# Fitting a helical minibinder to a zinc-ribbon protein

An exposed patch of β-strand poses an awkward chemical problem. Its aromatic and aliphatic side chains invite a greasy partner, while its backbone and nearby charged groups need polar company. This site, on a zinc-ribbon 15 domain-containing protein from Burkholderiales, combined such strands with a loop and a short stretch of helix.

Target sequence: MFVLFGWVKDRTEMGRALSCYCYRCQRTRDWEHWRETEWVSFFMIKTIPFLRTNFVVCSACREPIQLDAVRSRQLKSPAASSDLAGFLEAHQLSQKSEVQRRFLLAHREQTESREKNAA

Starting minibinder, 93 residues: SKLRRLKMKIEEFREMARQLREELEEIKKESPEFKEPAEILMIPVSKLEKRVEEIEKSANEPHAEEYEEEVEEYIETLKLLKKLFNSLVAAAQ

Backbone model:
């Protein structure tokens, strides 16, 4: 029996997702929405899509953050945008050491404080 | 409760996944020509099980209905995989 079934993935750019602070860039950036679809193929033809995974990607640093179903739905709702941004910011910091996190938070707070006083 | 319905749907998914795995393992042992197809179809089953595990860990009452709909889609996917595999076995006989 030669191979009748396969497993393949593809990625599709879904468009602009939201504006959110990027700790790697140390500024607010646009993030892109991407969807990865996994398929069962039949004779190398994509036949059954079985899993869809949504990501957001900072337009500059390009690292993806995976979204679950709830967060993916928040992309469609302007009212939920701040909750999603908060999740993305927390996720970025969770990947950092404690020293890095403290530096990044302090730097952002100082920058935001300077901007508030200039207004 | 919406969380109870979600938990019931997750158990339905897991039972169906278990049954499909058993069928695939049985065919592998009885028919060497189906070993590779059966092994390939176990990949999506395993990935769906992992996704449902993530849903179970993230489940909460406000969003339980959305998670239930997602698990229902995965149950339908398992049914399609089973139908496709059974059609392959029947056609080879």
């Amino acid at each position: 029996m030669f191979v009748l079934f396969g497993w393949v993935k593809d990625r599709t750019e879904m468009g602009r997702a939201l504006s959110c602070y990027c700790y790697r860039c140390q500024r607010t950036r646009d993030w892109e929405h991407w969807r990865e679809t996994e398929w069962v193929s039949f004779f190398m033809i994509k036949t059954i899509p079985f899993l869809r995974t949504n990501f957001v990607v900072c337009s500059a640093c390009r690292e993806p953050i995976q979204l679950d179903a709830v967060r993916s739905r928040q992309l469609k709702s302007p009212a939920a945008s701040s909750d999603l941004a908060g999740f993305l910011e927390a996720h970025q910091l969770s990947q950092k050491s404690e020293v890095q996190r403290r530096f990044l938070l302090a730097h952002r707070e100082q920058t935001e404080s300077r901007e508030k006083n200039a207004a | 409760s919406k969380l109870r319905r979600l938990k019931m749907k997750i158990e339905e998914f897991r039972e169906m996944a278990r049954q499909l795995r058993e069928e695939l393992e049985e065919i592998k042992k009885e028919s060497p020509e189906f070993k590779e197809p059966a092994e390939i179809l176990m990949i999506p089953v395993s990935k769906l099980e992992k996704r449902v595990e993530e849903i179970e860990k993230s489940a909460n009452e406000p969003h339980a209905e959305e998670y239930e709909e997602e698990v229902e889609e995965y149950i339908e996917t398992l049914k399609l995989l089973k139908k496709l595999f059974n059609s392959l076995v029947a056609a080879a006989q």

All structures and binding outcomes here were computed, and none came from an assay. Each step modified the parent sequence, meaning the best design up to that point. Residues belong to the binder unless marked as the target's.

## Helix 2 and the target's strands

Step 1 examined P44V+R51T. Pro44 lay against target Val40 and Phe50, while Arg51 touched target Leu51 and hydrogen-bonded to the target's Thr53 and Arg52 backbone. Predicted binding was diminished, and the pair was dropped. Val44 kept proline's partners, but Thr51 made neither hydrogen bond, probably for lack of reach.

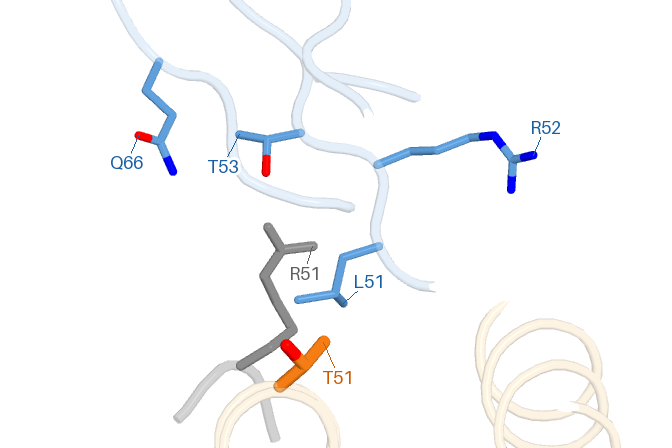
R51T near target Leu51, Arg52, Thr53 and Gln66, with the old side chain gray, the new one orange and target residues blue. Throughout, dashed lines are the polar contacts of just the one model drawn; the description keeps to bonds found in a majority of the models.

Step 2 introduced E36Q+K47R+E66I. Glu36 only grazed target Met1, Lys47 lay on target Trp7 and Phe50 with a salt bridge to target Glu38, and Glu66 paired with target Arg73. Modeling suggested that the binder gained affinity, and this became the parent sequence. Gln36 met the target's Val3 and hydrogen-bonded to its Phe5 backbone. Arg47 kept the salt bridge and reached target Leu51, while Ile66 traded charge pairing for a nonpolar fit against target Ala69, Val70 and Arg73. Any of the three could have helped.

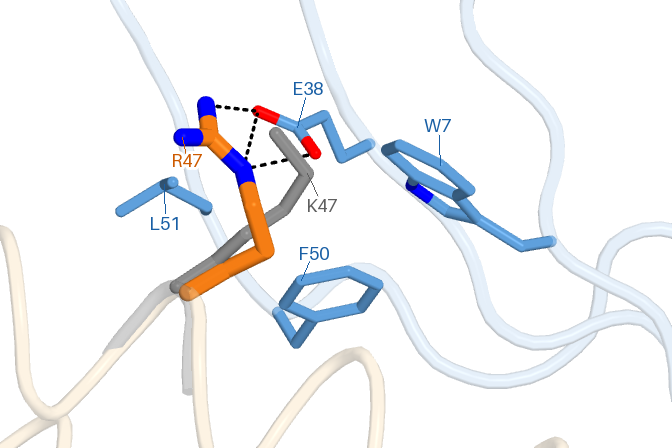
K47R beside target Trp7, Glu38, Phe50 and Leu51.

Step 3, I40F+I66R, replaced one isoleucine resting on target Phe5 and Gly6 and another on target Ala69, Val70 and Arg73. This form was predicted to grip the target far less tightly and was discarded. Phe40 added target Trp7, but Arg66 left target Val70 and brought a positive charge close to target Arg73. Repulsion was a plausible cause, as was the ring's bulk.

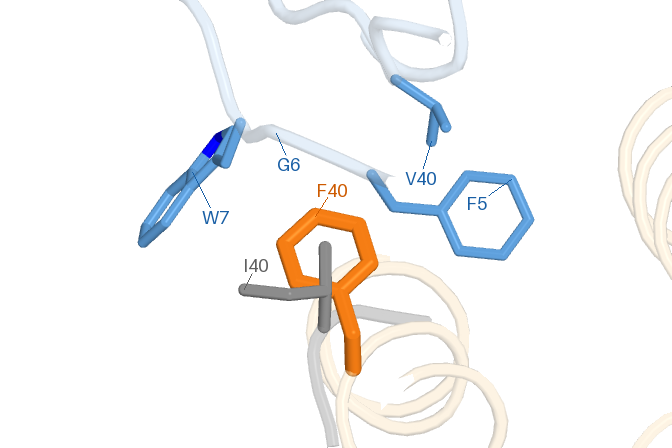
I40F with target Phe5, Gly6, Trp7 and Val40.

Step 4 was R51Y+L81F+L84F. Arg51 held its hydrogen bonds to the target strand, Leu81 skimmed target Val40 and Ile48, and Leu84 touched target Phe5 and Ile48. Carrying these substitutions, the binder was expected to attach far less firmly, so the parent stayed. Both phenylalanines found extra hydrophobic partners. Tyr51 bonded to target Thr53 and Gln66 but missed the target's Arg52 backbone, a loss that may have mattered more than the gains.

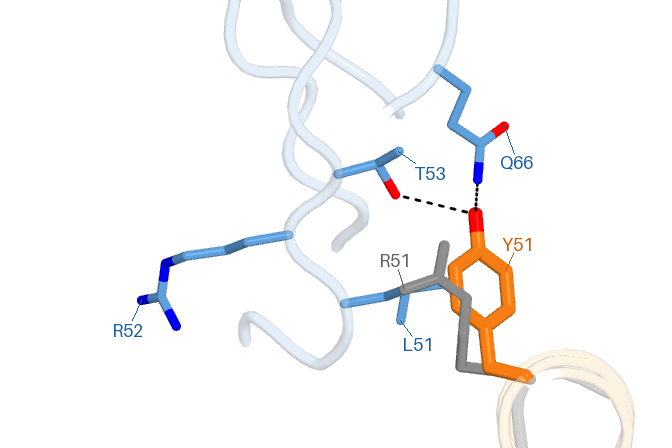
R51Y among target Leu51, Arg52, Thr53 and Gln66.

## The hydrophobic surface and its rim

Step 5 examined L80V+L88Y, on helix 3. Leu80 touched target Ile48, and Leu88 covered target Leu4 and Phe5. Computed binding was essentially unaffected, and the parent was kept. Both new residues held the same partners, suggesting some latitude in size.

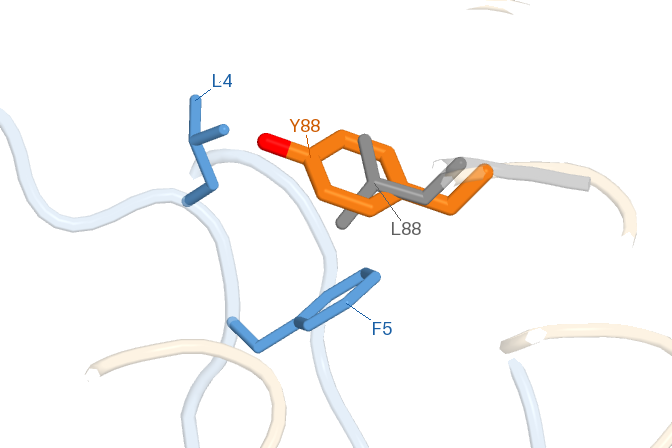
L88Y next to target Leu4 and Phe5.

In step 6, I43Y+P44G altered the residue against target Trp7 and its neighbor over target Val40 and Phe50. The models indicated a loss of affinity, and neither substitution was retained. Tyr43 still met target Trp7, but Gly44 hardly reached the surface, and Arg47 slipped off target Phe50. Glycine probably left a gap and may have loosened the helix.

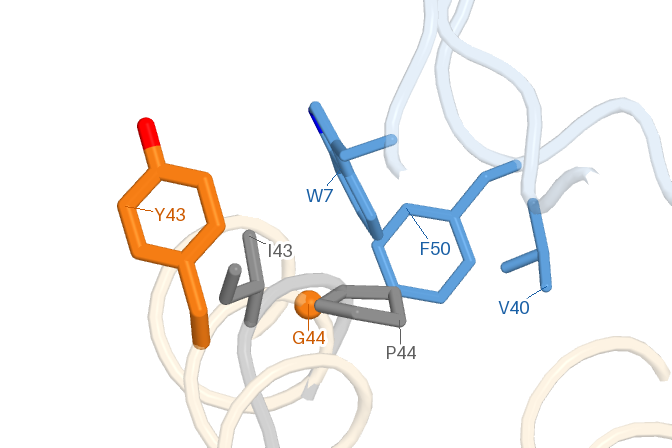
P44G and I43Y with target Trp7, Val40 and Phe50.

Step 7 made H63W+Y74F+L88W, at residues touching the target's Val70, its Leu51, and its Leu4 and Phe5, respectively. This form was modeled to grip about as tightly, leaving the parent in place. Each ring kept its predecessor's contacts. Neither extra aromatic area nor the Tyr74 hydroxyl appeared to count for much.

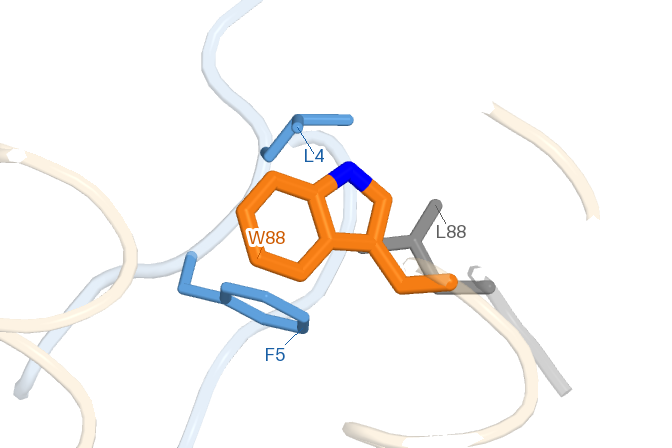
L88W against target Leu4 and Phe5.

Step 8 combined P44L+R51W+T77M. Pro44 and Thr77 both touched target Phe50, with Pro44 also on target Val40, and Arg51 bonded to the adjoining strand residues. The binder was predicted to attach far less firmly, and the variant was rejected. No reliable bound arrangement emerged, so there were no new contacts to read. Crowding and the removal of arginine's hydrogen bonds were possible causes.

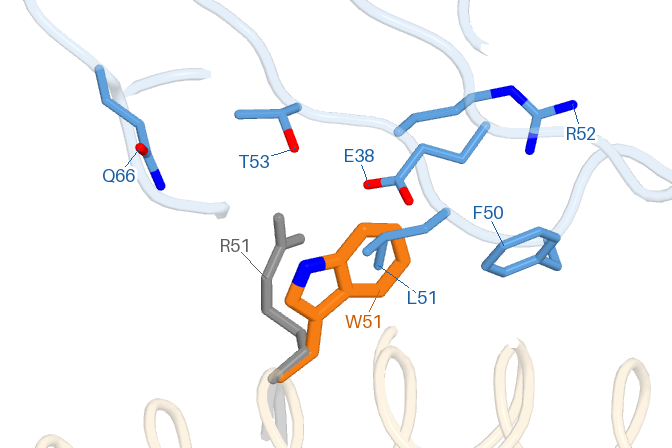
R51W, with the variant overlaid on the parent's pose, near target Glu38, Phe50, Leu51, Arg52, Thr53 and Gln66.

Step 9 looked at L41N+L48M. Leu41 sat on target Phe5 and Val40, and Leu48 on target Phe50. Predicted binding was weakened, and the parent stood. Met48 kept its partner, but Asn41 only brushed target Phe5, and Arg51 lost its bond to target Thr53. A polar amide was probably a poor cover for this greasy spot.

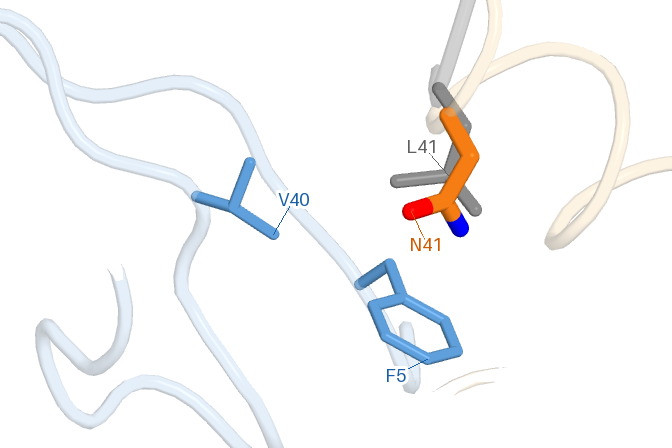
L41N beside target Phe5 and Val40.

Step 10, P37A+I40T+P44A, changed Pro37 on target Phe5, Ile40 on target Phe5 and Gly6, and Pro44 on target Val40 and Phe50. Modeling suggested that the binder roughly retained its affinity, and the set was not adopted. Ala37 stayed on target Phe5 and Ala44 on target Phe50. Thr40 kept its partners and added a hydrogen bond to the target's Phe5 backbone, perhaps making up for the smaller nonpolar surface.

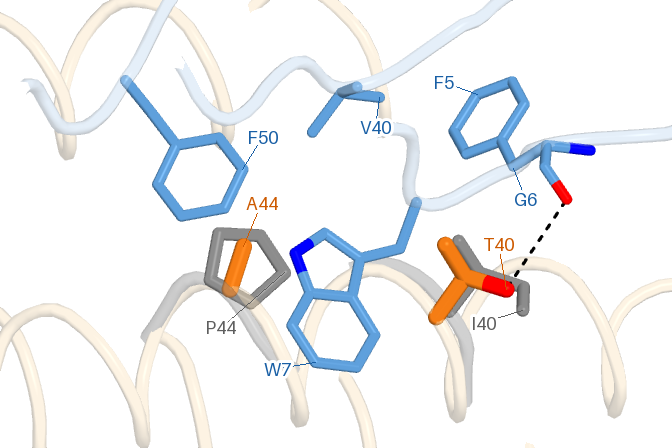
I40T and P44A with target Phe5, Gly6, Trp7, Val40 and Phe50.

## The target's helix and the Phe50 patch

Step 11 tried I43L+I66V, where Ile43 met target Trp7 and Ile66 met target Ala69, Val70 and Arg73. This form had a looser predicted grip and was set aside. Val66 kept the same partners, whereas Leu43 made no lasting contact. Uncovering the tryptophan was a likely cost, though valine's smaller size could also have contributed.

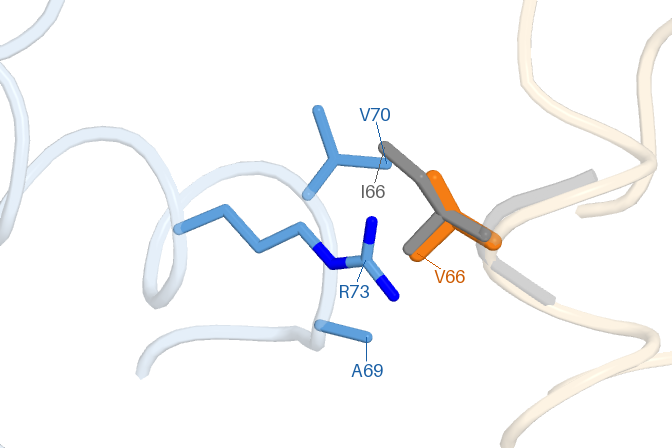
I66V facing target Ala69, Val70 and Arg73.

Step 12 brought T77I+L81V. Thr77 touched target Phe50, and Leu81 lay at the fringe of target Val40 and Ile48. With both substitutions, the binder was expected to attach about as firmly, so the parent remained. Ile77 held the same contact and Val81 just grazed target Ile48, suggesting that neither position was very demanding.

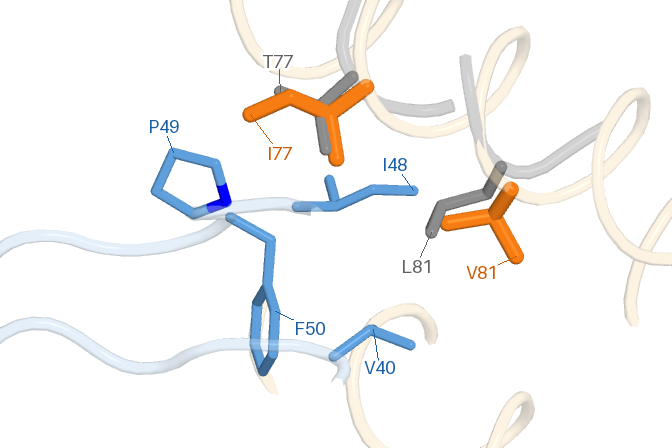
T77I and L81V near target Val40, Ile48, Pro49 and Phe50.

Step 13 examined P44A+I55Y. Pro44 lay on target Val40 and Phe50, while Ile55 had no persistent target contact. Predicted binding was enhanced, and this became the parent sequence. Ala44 kept target Phe50, Tyr55 reached target Ala69, and Glu70 formed a salt bridge with target Arg73. Tyrosine may have extended the interface, and alanine suits a helix better than proline does. P44A had also been in the neutral step 10, but neither substitution was tested alone.

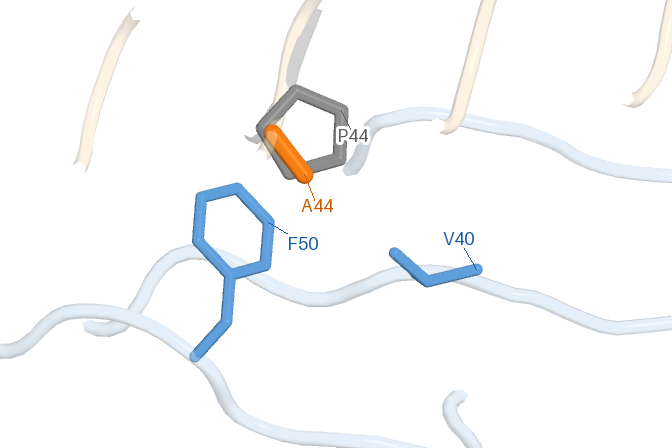
P44A beside target Val40 and Phe50.

## Around Phe5 and across the strands

Step 14 made P37A+Y74K+F85L. Pro37 touched target Leu4 and Phe5, Tyr74 touched target Leu51, and Phe85 skimmed target Phe5. The models showed affinity holding about level, and the parent was unchanged. Ala37 kept target Phe5, Leu85 fell out of contact, and Lys74 still met target Leu51, presumably through its aliphatic stem. These positions seemed forgiving.

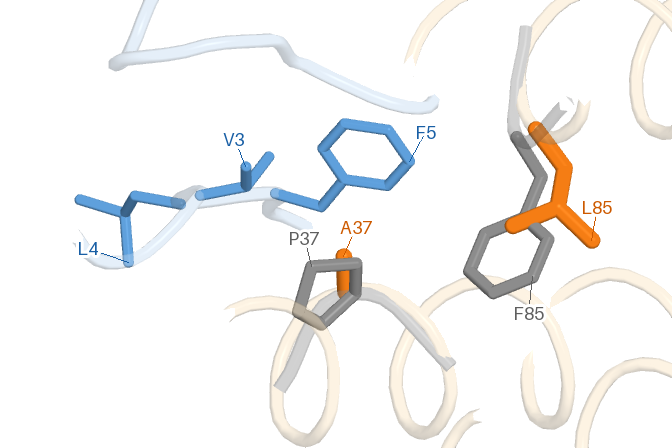
P37A and F85L near target Val3, Leu4 and Phe5.

Step 15 was Q36G+I40F+A44L. Gln36 touched target Val3 and bonded to the backbone of target Leu4 and Phe5, Ile40 covered target Phe5 and Gly6, and Ala44 met target Phe50. This form was computed to grip less tightly and was dropped. Gly36 lost its hold altogether. Phe40 swapped target Gly6 for Trp7, and Leu44 added target Val40, but Leu41 came away from the surface. Lost hydrogen bonds and added bulk may both have hurt.

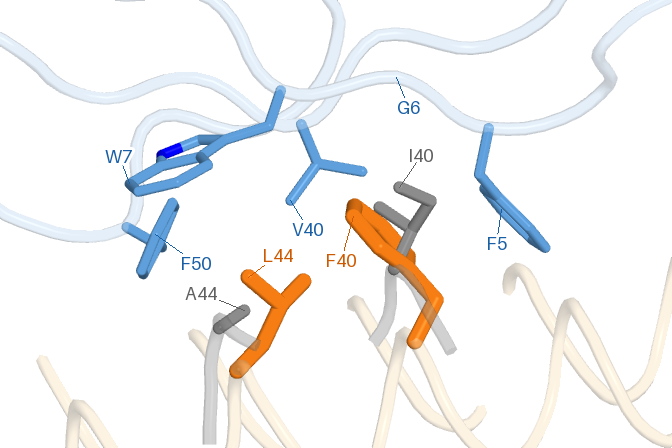
I40F and A44L with target Phe5, Gly6, Trp7, Val40 and Phe50.

In step 16, L48W+I66M+L81F replaced Leu48 on target Phe50, Ile66 on target Ala69, Val70 and Arg73, and Leu81 on target Val40 and Ile48. The binder was predicted to attach far less firmly, and the parent was kept. Trp48 gained a hydrogen bond to the target's Phe50 backbone and Phe81 reached that residue too, while Met66 lost target Ala69. The contacts did not explain so large a drop.

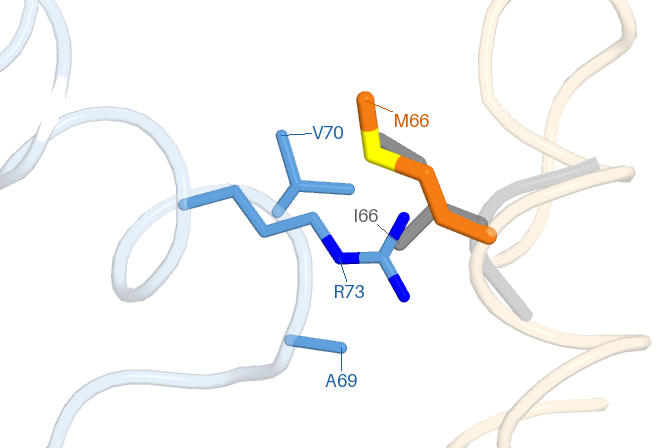
I66M facing target Ala69, Val70 and Arg73.

Step 17 examined P37A+I43F+L81F. Pro37 lay on target Leu4 and Phe5, Ile43 on target Trp7, and Leu81 on target Val40 and Ile48. Modeled binding was largely unaffected, so nothing was carried forward. Ala37 met target Val3 and Phe5, Phe43 stayed on target Trp7, and Phe81 again added target Phe50. L81F therefore seemed unlikely to account by itself for the losses in steps 4 and 16.

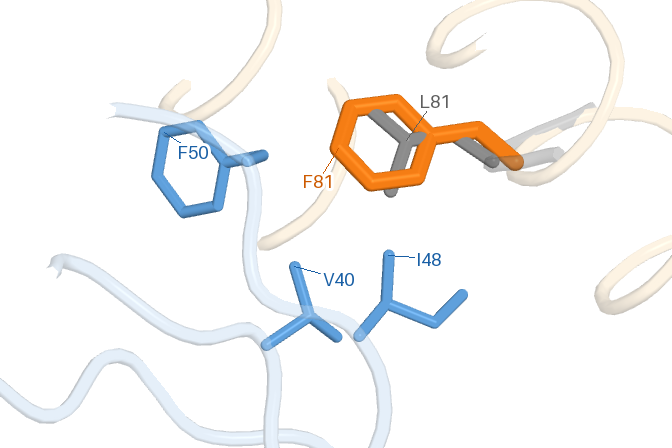
L81F among target Val40, Ile48 and Phe50.

Step 18, A44W+H63M, changed Ala44 on target Phe50 and His63 on target Val70. Modeling suggested a large loss of affinity, and the pair was rejected. Met63 kept its partner. Trp44 spread over target Gly6, Trp7, Val40 and Phe50, but Gln36 lost its backbone bond to target Phe5, and Ile40 left that residue. The indole probably wedged helix 2 away from the strand.

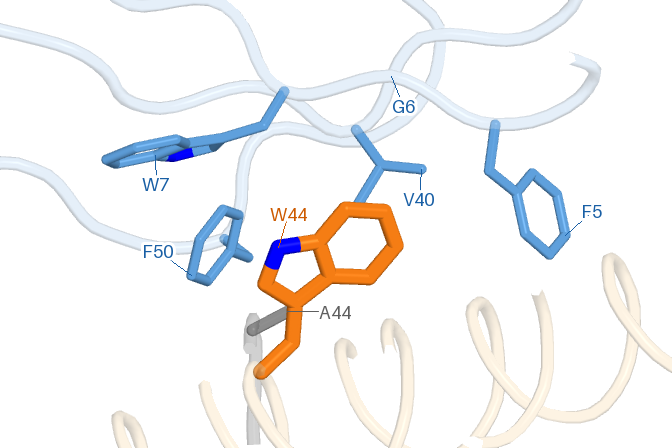
A44W with target Phe5, Gly6, Trp7, Val40 and Phe50.

## The whole interface

The best design came from step 13 and carried E36Q+P44A+K47R+I55Y+E66I. It was predicted to bind far better than the starting design, with a confidently modeled interface.

Final sequence: SKLRRLKMKIEEFREMARQLREELEEIKKESPEFKQPAEILMIAVSRLEKRVEEYEKSANEPHAEIYEEEVEEYIETLKLLKKLFNSLVAAAQ

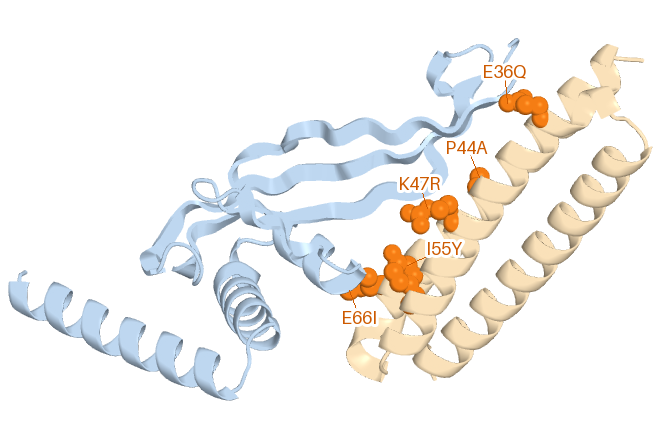
The final complex, with the target pale blue, the binder pale orange and side chains that differ from the start as orange spheres.

Because substitutions always came in groups, preferences at single positions remain inferences. Over the target's Phe5, Trp7, Val40 and Phe50, the predictions favored a close-fitting hydrophobic face: Ile40, Leu41, Ile43 and Leu48, around a small alanine at 44. Threonine at 40 and phenylalanine at 43 were tolerated.

Around that face, they favored polar side chains with reach: Gln36 for the target's Leu4 and Phe5 backbone, Arg47 for its Glu38, and Arg51 for its Thr53 and Arg52 backbone. Against the target's helix, they favored Tyr55 and Ile66, with nearby glutamates pairing with target Arg73. Positions 37, 74 and 88 accepted varied side chains without a predicted gain.

The predictions argued against replacing Arg51 or Ile66, especially with a positive charge at 66. They also disfavored glycine or anything from valine upward in size at 44, phenylalanine at 40, asparagine at 41, and methionine or tryptophan at 48. Larger side chains often touched more of this target without improving predicted binding.